Fitting a nanobody to a surface of lysines and greasy side chains

How do you grip a surface that is both charged and oily? This site on a bacterial DUF5678 domain-containing protein mixes lysines and glutamates, which are costly to pull out of water, with methionine, leucine and valine, which prefer to be buried. A binder has to accommodate both kinds at once.

The target sequence: MYKTKFSNDEYFRKNFTELVNKYGGLWIAIAGGKKVMVGPKHMLSEMFKKARKKFPGDTPLISPIPKKEEIQCIL

The starting nanobody: QVQLVESGGGLVQAGGSLRLSCAASGFTSTIFMEWWYRQAPGKEREWVAAIEVENGRTWYADSVKGRFTISRDNAKNTVYLQMNSLKPEDTAVYYCNVDVDDDDDDFEDYWGQGTQVTVSA

Predicted starting complex, target first:
Amino acid sequence: MYKTKFSNDEYFRKNFTELVNKYGGLWIAIAGGKKVMVGPKHMLSEMFKKARKKFPGDTPLISPIPKKEEIQCIL
Amino acid sequence: QVQLVESGGGLVQAGGSLRLSCAASGFTSTIFMEWWYRQAPGKEREWVAAIEVENGRTWYADSVKGRFTISRDNAKNTVYLQMNSLKPEDTAVYYCNVDVDDDDDDFEDYWGQGTQVTVSA
Repeated sequence: MYKTKFSNDEYFRKNFTELVNKYGGLWIAIAGGKKVMVGPKHMLSEMFKKARKKFPGDTPLISPIPKKEEIQCIL
Repeated sequence: QVQLVESGGGLVQAGGSLRLSCAASGFTSTIFMEWWYRQAPGKEREWVAAIEVENGRTWYADSVKGRFTISRDNAKNTVYLQMNSLKPEDTAVYYCNVDVDDDDDDFEDYWGQGTQVTVSA
């Protein structure tokens, strides 16, 4: 199975501002270069399963989405 | 057609309570997460509460924890937000949203009109 044109890391970087604005403090699962699911930390197992089901040949990216104030501390 | 309809908003004094409802219809896939968001004038939309449909587990933003309770009536496919000890800073338009188990990768979810909550001092 070929990877998509965008890597999972590239999806996260490209959409970072929107993800922070809408989903800050949650987690995202990305596979096939696309958002598969966003959810709270206790849903990570289900998010991973969904990403693997949708894109079985890809290794999902599972990442926290920081809150706006957390980004301020990094910069 | 997919439809989310929020109701139950209104004007209430600080310290008061309101119960919001969200009716979900037209979904062909299983809903597995339901969310409440709010947007105050001039601010970004922010999440406030979430519930897992299958096991009833809940998650709250720090600003509402202990005051708001999300719940679901599985028979009616309706989610509620019980809002107690309301503060003027809770004034916003409240929206519900859902996650479904399907292969659709649409990043943009449907957003309805929302329901206005106004908390006076």

All structures and outcomes here are computed, and none has been checked by experiment. Residues are numbered sequentially along each chain, not by an antibody scheme, and CDR1 to CDR3 are the nanobody's variable loops. Each candidate makes replacements in the running best, initially the starting nanobody, which has no reliable predicted placement on the target.

True or false: with D99P/F107Q, two CDR3 replacements at positions with no established contacts, the nanobody is predicted to bind less well than the running best. True, and it still lacks a dependable pose, so there are no contacts to explain why.

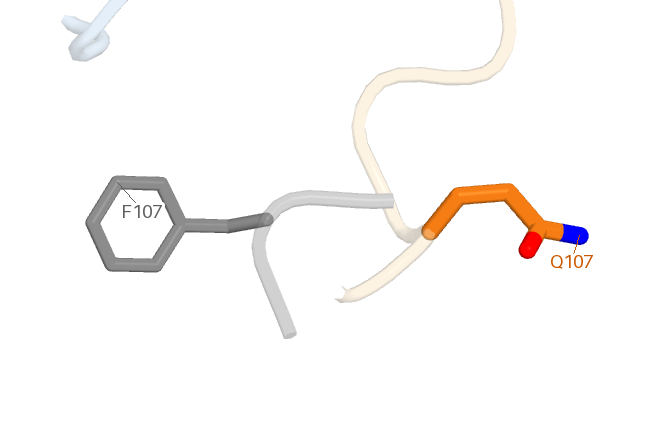
F107Q, with the old binder overlaid on the new pose, the old side chain gray and the new one orange; target residues, blue in other close-ups, are too distant to draw. These views use one predicted model apiece and draw its polar contacts as dashes; a bond that most other predictions lack is treated as absent in the text.

Is F107S/D109L, which removes a ring and a charge from the same unplaced CDR3, a stronger predicted binder? No, weaker. Its placement is also uncertain, leaving the cause open, and the starting design stays.

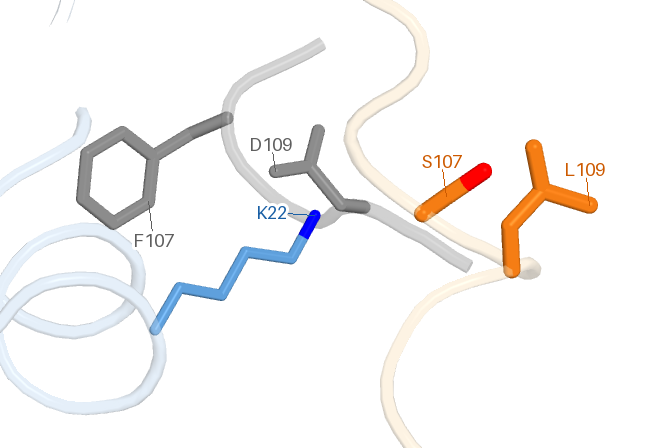
F107S/D109L near target Lys22, with the old binder overlaid on the new pose.

Would M33V, at a CDR1 methionine with no known partner, be preferred for engaging the target? Yes, it is predicted to bind far better and becomes the running best. A credible pose emerges, yet Val33 makes no consistent target contact. The short, branched valine may act indirectly, by shaping the surface its neighbors present.

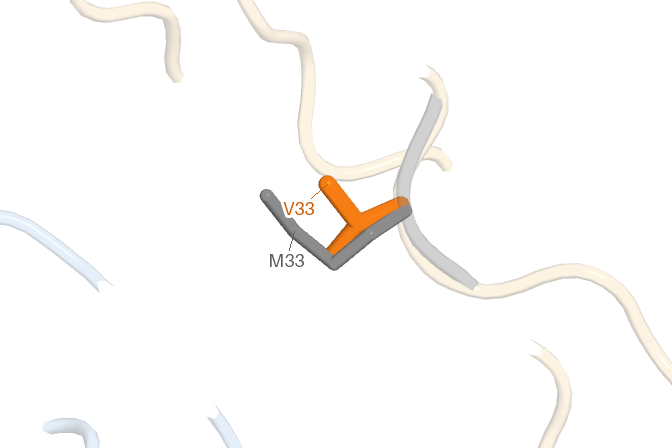
M33V, with the old binder overlaid on the new pose and no target residue near enough to draw.

True or false: D99V/D106R weakens predicted binding. In CDR3, Asp99 grazes target Tyr23 and Lys35, while Asp106 rests against target Tyr11 and hydrogen-bonds to it. True, by a wide margin, and the pose becomes unreliable. Losing two acids and adding an arginine probably suits a lysine-rich site poorly, though neither replacement can be blamed alone.

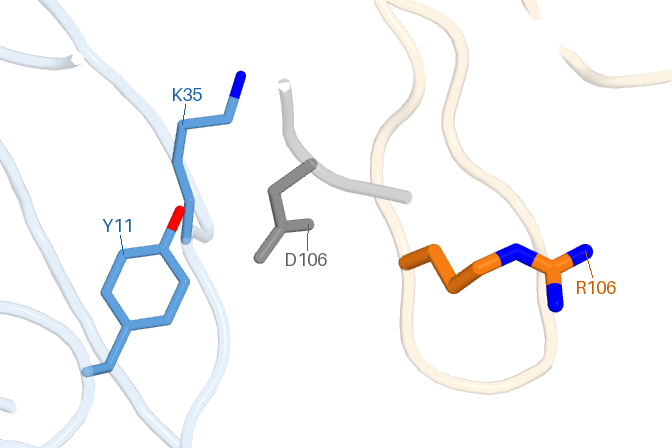
D106R overlaid on the earlier pose, with target Tyr11 and Lys35.

Is W35P/D109N expected to bind more strongly? Trp35 of CDR1 lies against target Tyr23, Leu26 and Val38, and Asp109 of CDR3 forms a salt bridge with target Lys22. No, far more weakly, with no clear placement. Proline gives up a broad hydrophobic ring and may distort the backbone, while asparagine gives up the charge. Either could contribute.

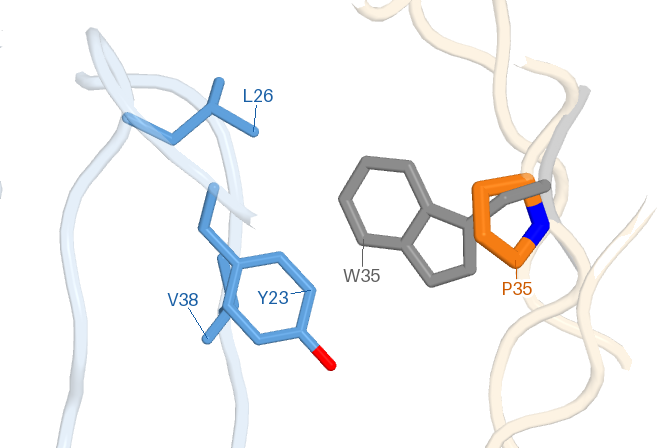
W35P overlaid on the earlier pose, with target Tyr23, Leu26 and Val38.

Would E52K/V98P be preferred? Glu52 of CDR2 just brushes target Met43, and Val98 of CDR3 has no regular partner. No, the running best is predicted to bind far better, and the candidate cannot be placed reliably. The sparse old contacts explain little, but the charge reversal or proline's backbone constraint could be responsible.

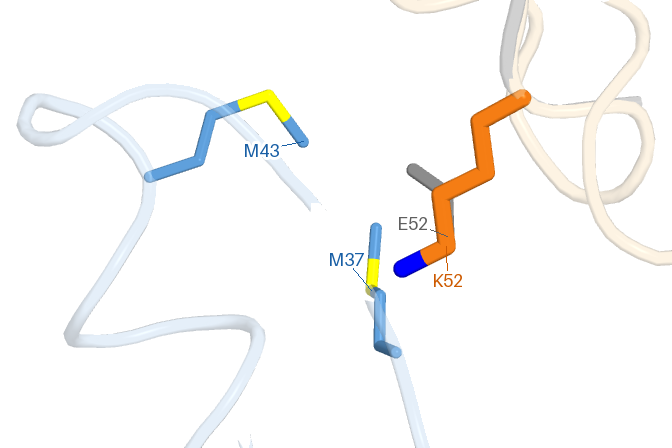
E52K overlaid on the earlier pose, with target Met37 and Met43.

True or false: N97S/D101E lowers predicted binding. Within CDR3, Asn97 lightly contacts target Lys22, and Asp101 pairs with target Lys50. False; it does about as well, so the running best stays. Ser97 hydrogen-bonds to Lys22, and the longer Glu101 reaches both Lys50 and Lys54 of the target. Extra polar contacts may bring little when they merely replace interactions with water.

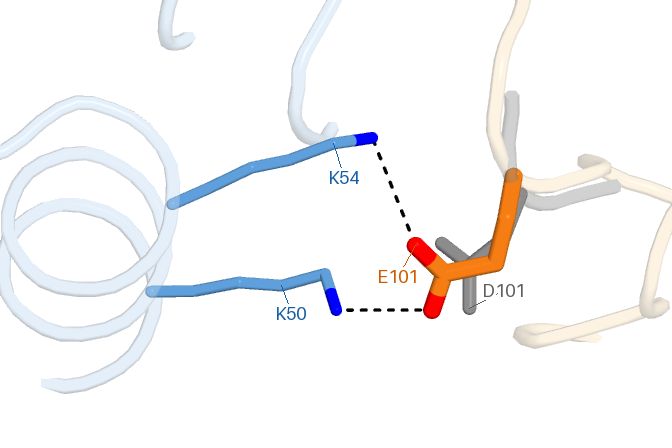
D101E with target Lys50 and Lys54.

Is D99Q alone a stronger predicted binder, given that the aspartate only skims target Tyr23 and Lys35? No, far weaker, and a trustworthy pose is lost. Position 99 matters more than its faint contacts suggest, probably through its negative charge, its short length or both.

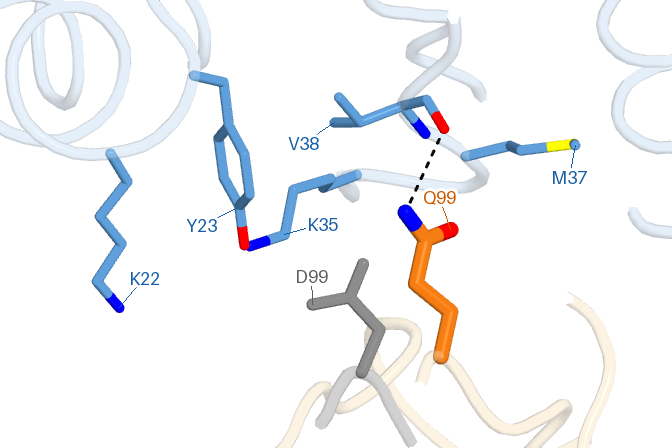
D99Q with target Lys22, Tyr23, Lys35, Met37 and Val38.

Would W59Y be preferred, where the CDR2 tryptophan covers target Gly39, Pro40 and Met43? No, the running best is modelled to bind far better, and the candidate has no settled placement. Tyrosine is still aromatic, but its smaller, hydroxyl-bearing ring may cover this nonpolar loop less well.

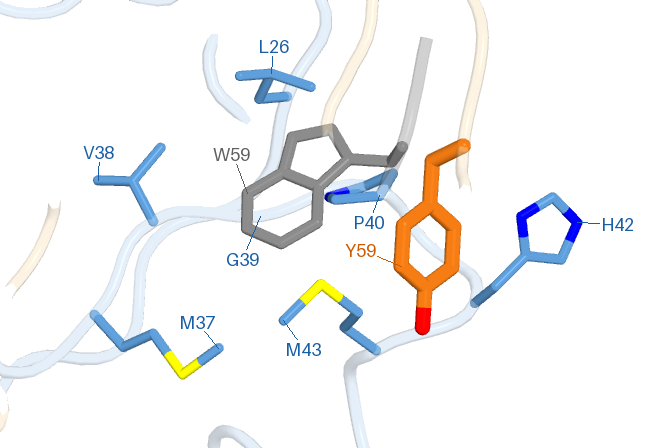
W59Y amid target residues including Gly39, Pro40 and Met43.

True or false: E52L/D99R falls short of the running best in predicted binding. Both binder acids make only glancing contacts, Glu52 with target Met43 and Asp99 with target Tyr23 and Lys35. True, far short, with no dependable pose. Arginine near Lys35 could be repelled, although the leucine's effect cannot be separated out.

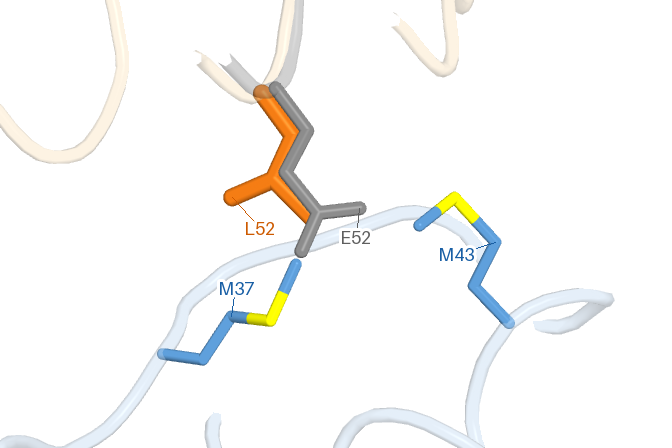
E52L overlaid on the earlier pose, with target Met37 and Met43.

Is V33P/D99Q/F107D/E108K computed to be stronger? The binder's Val33 and Glu108 lack persistent contacts, Asp99 sits at the edge of target Tyr23 and Lys35, and Phe107 leans on target Asn15, Glu18 and Leu19. No, far weaker, and its placement is uncertain. D99Q was already damaging alone, so this says little about the other replacements.

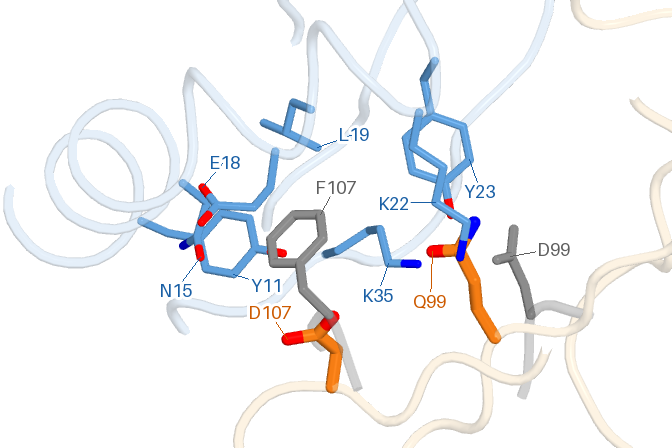
F107D/D99Q overlaid on the earlier pose, with target residues including Glu18, Leu19, Tyr23 and Lys35.

Would D99R/V100D/F107G/E108Y be preferred? It alters those same Asp99 and Phe107 contacts, plus CDR3 residues Val100 and Glu108, which have no lasting ones. No, predicted binding is far poorer, with no reliable pose. An acid next door does not rescue the candidate, and the loss of Asp99 remains one plausible cause among several.

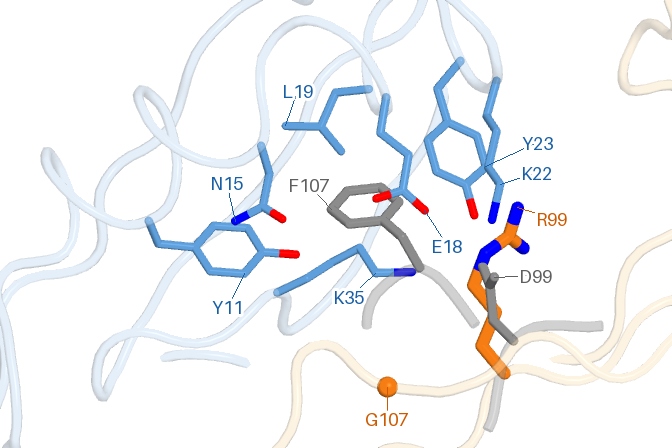
D99R/F107G with target residues including Asn15, Glu18, Leu19, Tyr23 and Lys35.

True or false: D109Y, replacing the binder acid paired with target Lys22, reduces predicted binding. True, greatly, and the nanobody no longer docks convincingly. Lost charge, added bulk or a reshaped CDR3 could each explain it. The earlier leucine and asparagine here also removed the charge, but came with other replacements.

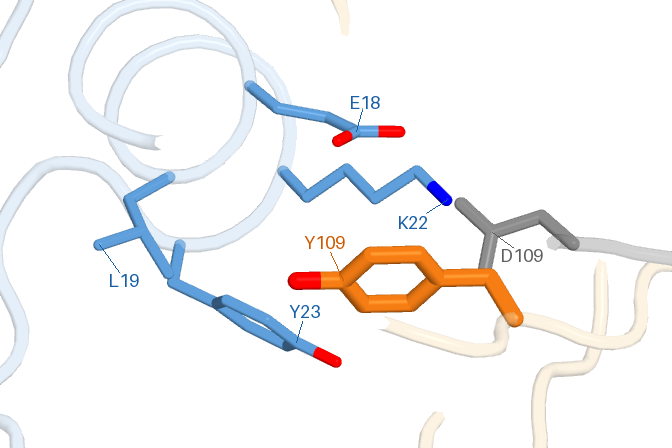
D109Y with target Glu18, Leu19, Lys22 and Tyr23.

Is T30S/F32L/D102S/D103Y a stronger predicted binder? In CDR1, Phe32 presses on target Met37 and Lys50; in CDR3, Asp102 grazes target Lys54. The binder's Thr30 and Asp103 have no consistent partners. Yes, far stronger, and all four replacements join the running best.

Leu32 keeps the phenylalanine's partners and Ser30 remains free. The Ser102 backbone hydrogen-bonds to Lys54, and Tyr103 lies against that lysine. Elsewhere, binder Glu52 meets target Met37, binder Asn55 hydrogen-bonds to target Glu46, and binder Asp101 adds a salt bridge to Lys54. A ring against lysine's hydrocarbon stem is a plausible gain, but the credit belongs to the set.

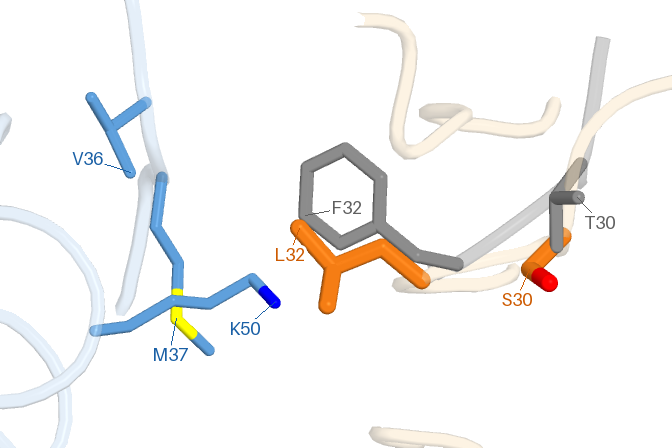
F32L/T30S with target Val36, Met37 and Lys50.

Would N55S be preferred, shortening the CDR2 residue that now hydrogen-bonds to target Glu46? No; neither is predicted to bind better, so Asn55 stays. Ser55 has no stable contact. Binder Glu108 gains a salt bridge to target Lys35, while binder Phe107 leaves target Glu18 and binder Asp109 loses its bridge to target Lys22. These changes may offset one another, and they suggest that Asp109's value is not simply that one bridge.

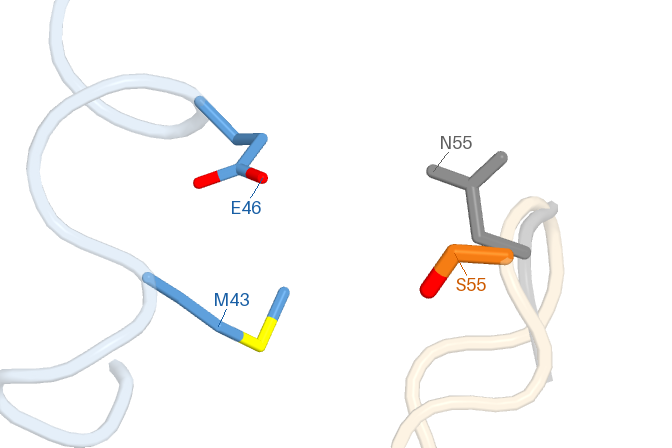
N55S with target Met43 and Glu46.

True or false: with E52V/F107Y, predicted binding drops. The binder's Glu52 now lies on target Met37 and Met43, close to the like charge of target Glu46, while its Phe107 contacts target Glu18, Leu19, Tyr23 and Lys35. False; it improves, giving a new running best. Val52 keeps the Met43 contact, Tyr107 has no steady partner, and framework Trp111 comes to rest on target Lys22. Relief of repulsion near Glu46 is a reasonable explanation, though the two replacements were not tested separately.

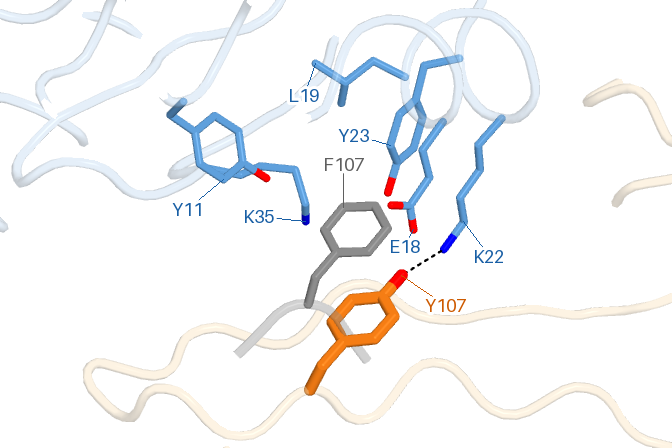
F107Y with target residues including Glu18, Leu19, Lys22, Tyr23 and Lys35.

Is V52L/D99Q/S102D/Y103D expected to be stronger? The binder's Val52 touches target Met43, and its Asp99 now hydrogen-bonds to target Tyr23 and pairs with target Lys35. Its Ser102 and Tyr103 backbones hydrogen-bond to target Lys54 and Lys34 respectively, with Tyr103 also against target Lys54 and Phe55. No, far weaker, and the pose shifts.

Leu52 now meets target Glu46, and Gln99 hydrogen-bonds to the backbone of target Val38. Asp102 retains the backbone bond, but Asp103 scarcely reaches the two lysines. Binder Trp35 slides from target Tyr23 and Val38 to Gly39 and Pro40, binder Trp47 also meets Pro40, and binder Tyr37 loses its hydrogen bond to the target's Lys22 backbone. D99Q is again a suspect, and losing the ring at 103 may add to the cost.

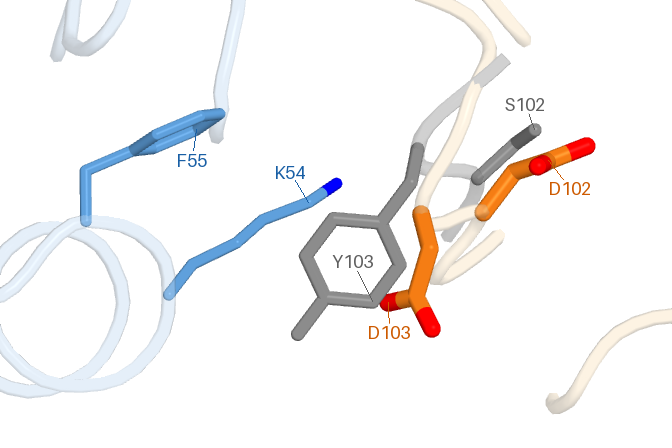
Y103D/S102D with target Lys54 and Phe55.

The best design overall carries T30S/F32L/M33V/E52V/D102S/D103Y/F107Y. It has a confidently modelled interface and is predicted to bind far better than the start.

Its sequence: QVQLVESGGGLVQAGGSLRLSCAASGFTSSILVEWWYRQAPGKEREWVAAIVVENGRTWYADSVKGRFTISRDNAKNTVYLQMNSLKPEDTAVYYCNVDVDSYDDDYEDYWGQGTQVTVSA

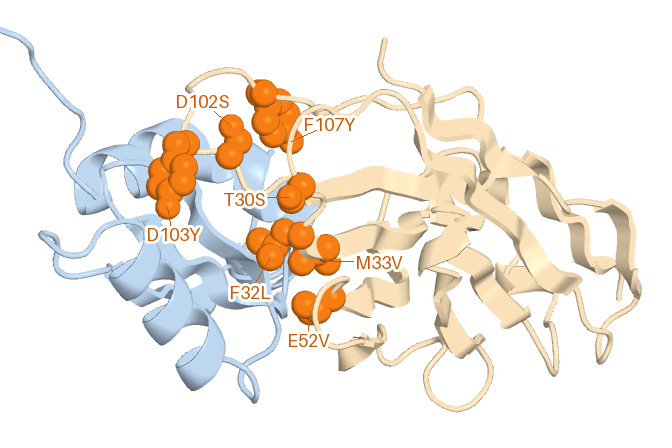
The whole final complex, with the target pale blue, the binder pale orange and side chains that differ from the start as orange spheres.

The predictions favor broad aromatic side chains over this target's nonpolar patch. Binder Trp35 and Trp47 cover target Tyr23 and Leu26, and binder Trp59 covers target Gly39, Pro40 and Met43, where even tyrosine falls short. Smaller hydrophobics, Leu32 and Val52, meet the target's methionines, while valine at binder position 33 helps without a steady contact of its own.

They also favor acids placed to meet particular target lysines: Asp99 with Lys35, Asp101 with Lys50 and Lys54, Asp109 with Lys22, and framework Glu44 with Lys68. Acid is not needed everywhere, though. The preferred binder offers Ser102's backbone and Tyr103's ring to target Lys54, and near target Glu46 it has neutral Val52 and a salt bridge from Arg57. On this computed evidence, avoid replacing Asp99 or Asp109 or shrinking the interface tryptophans, and be wary of new prolines or positive charges in the loops, which appeared only in combinations that fared worse.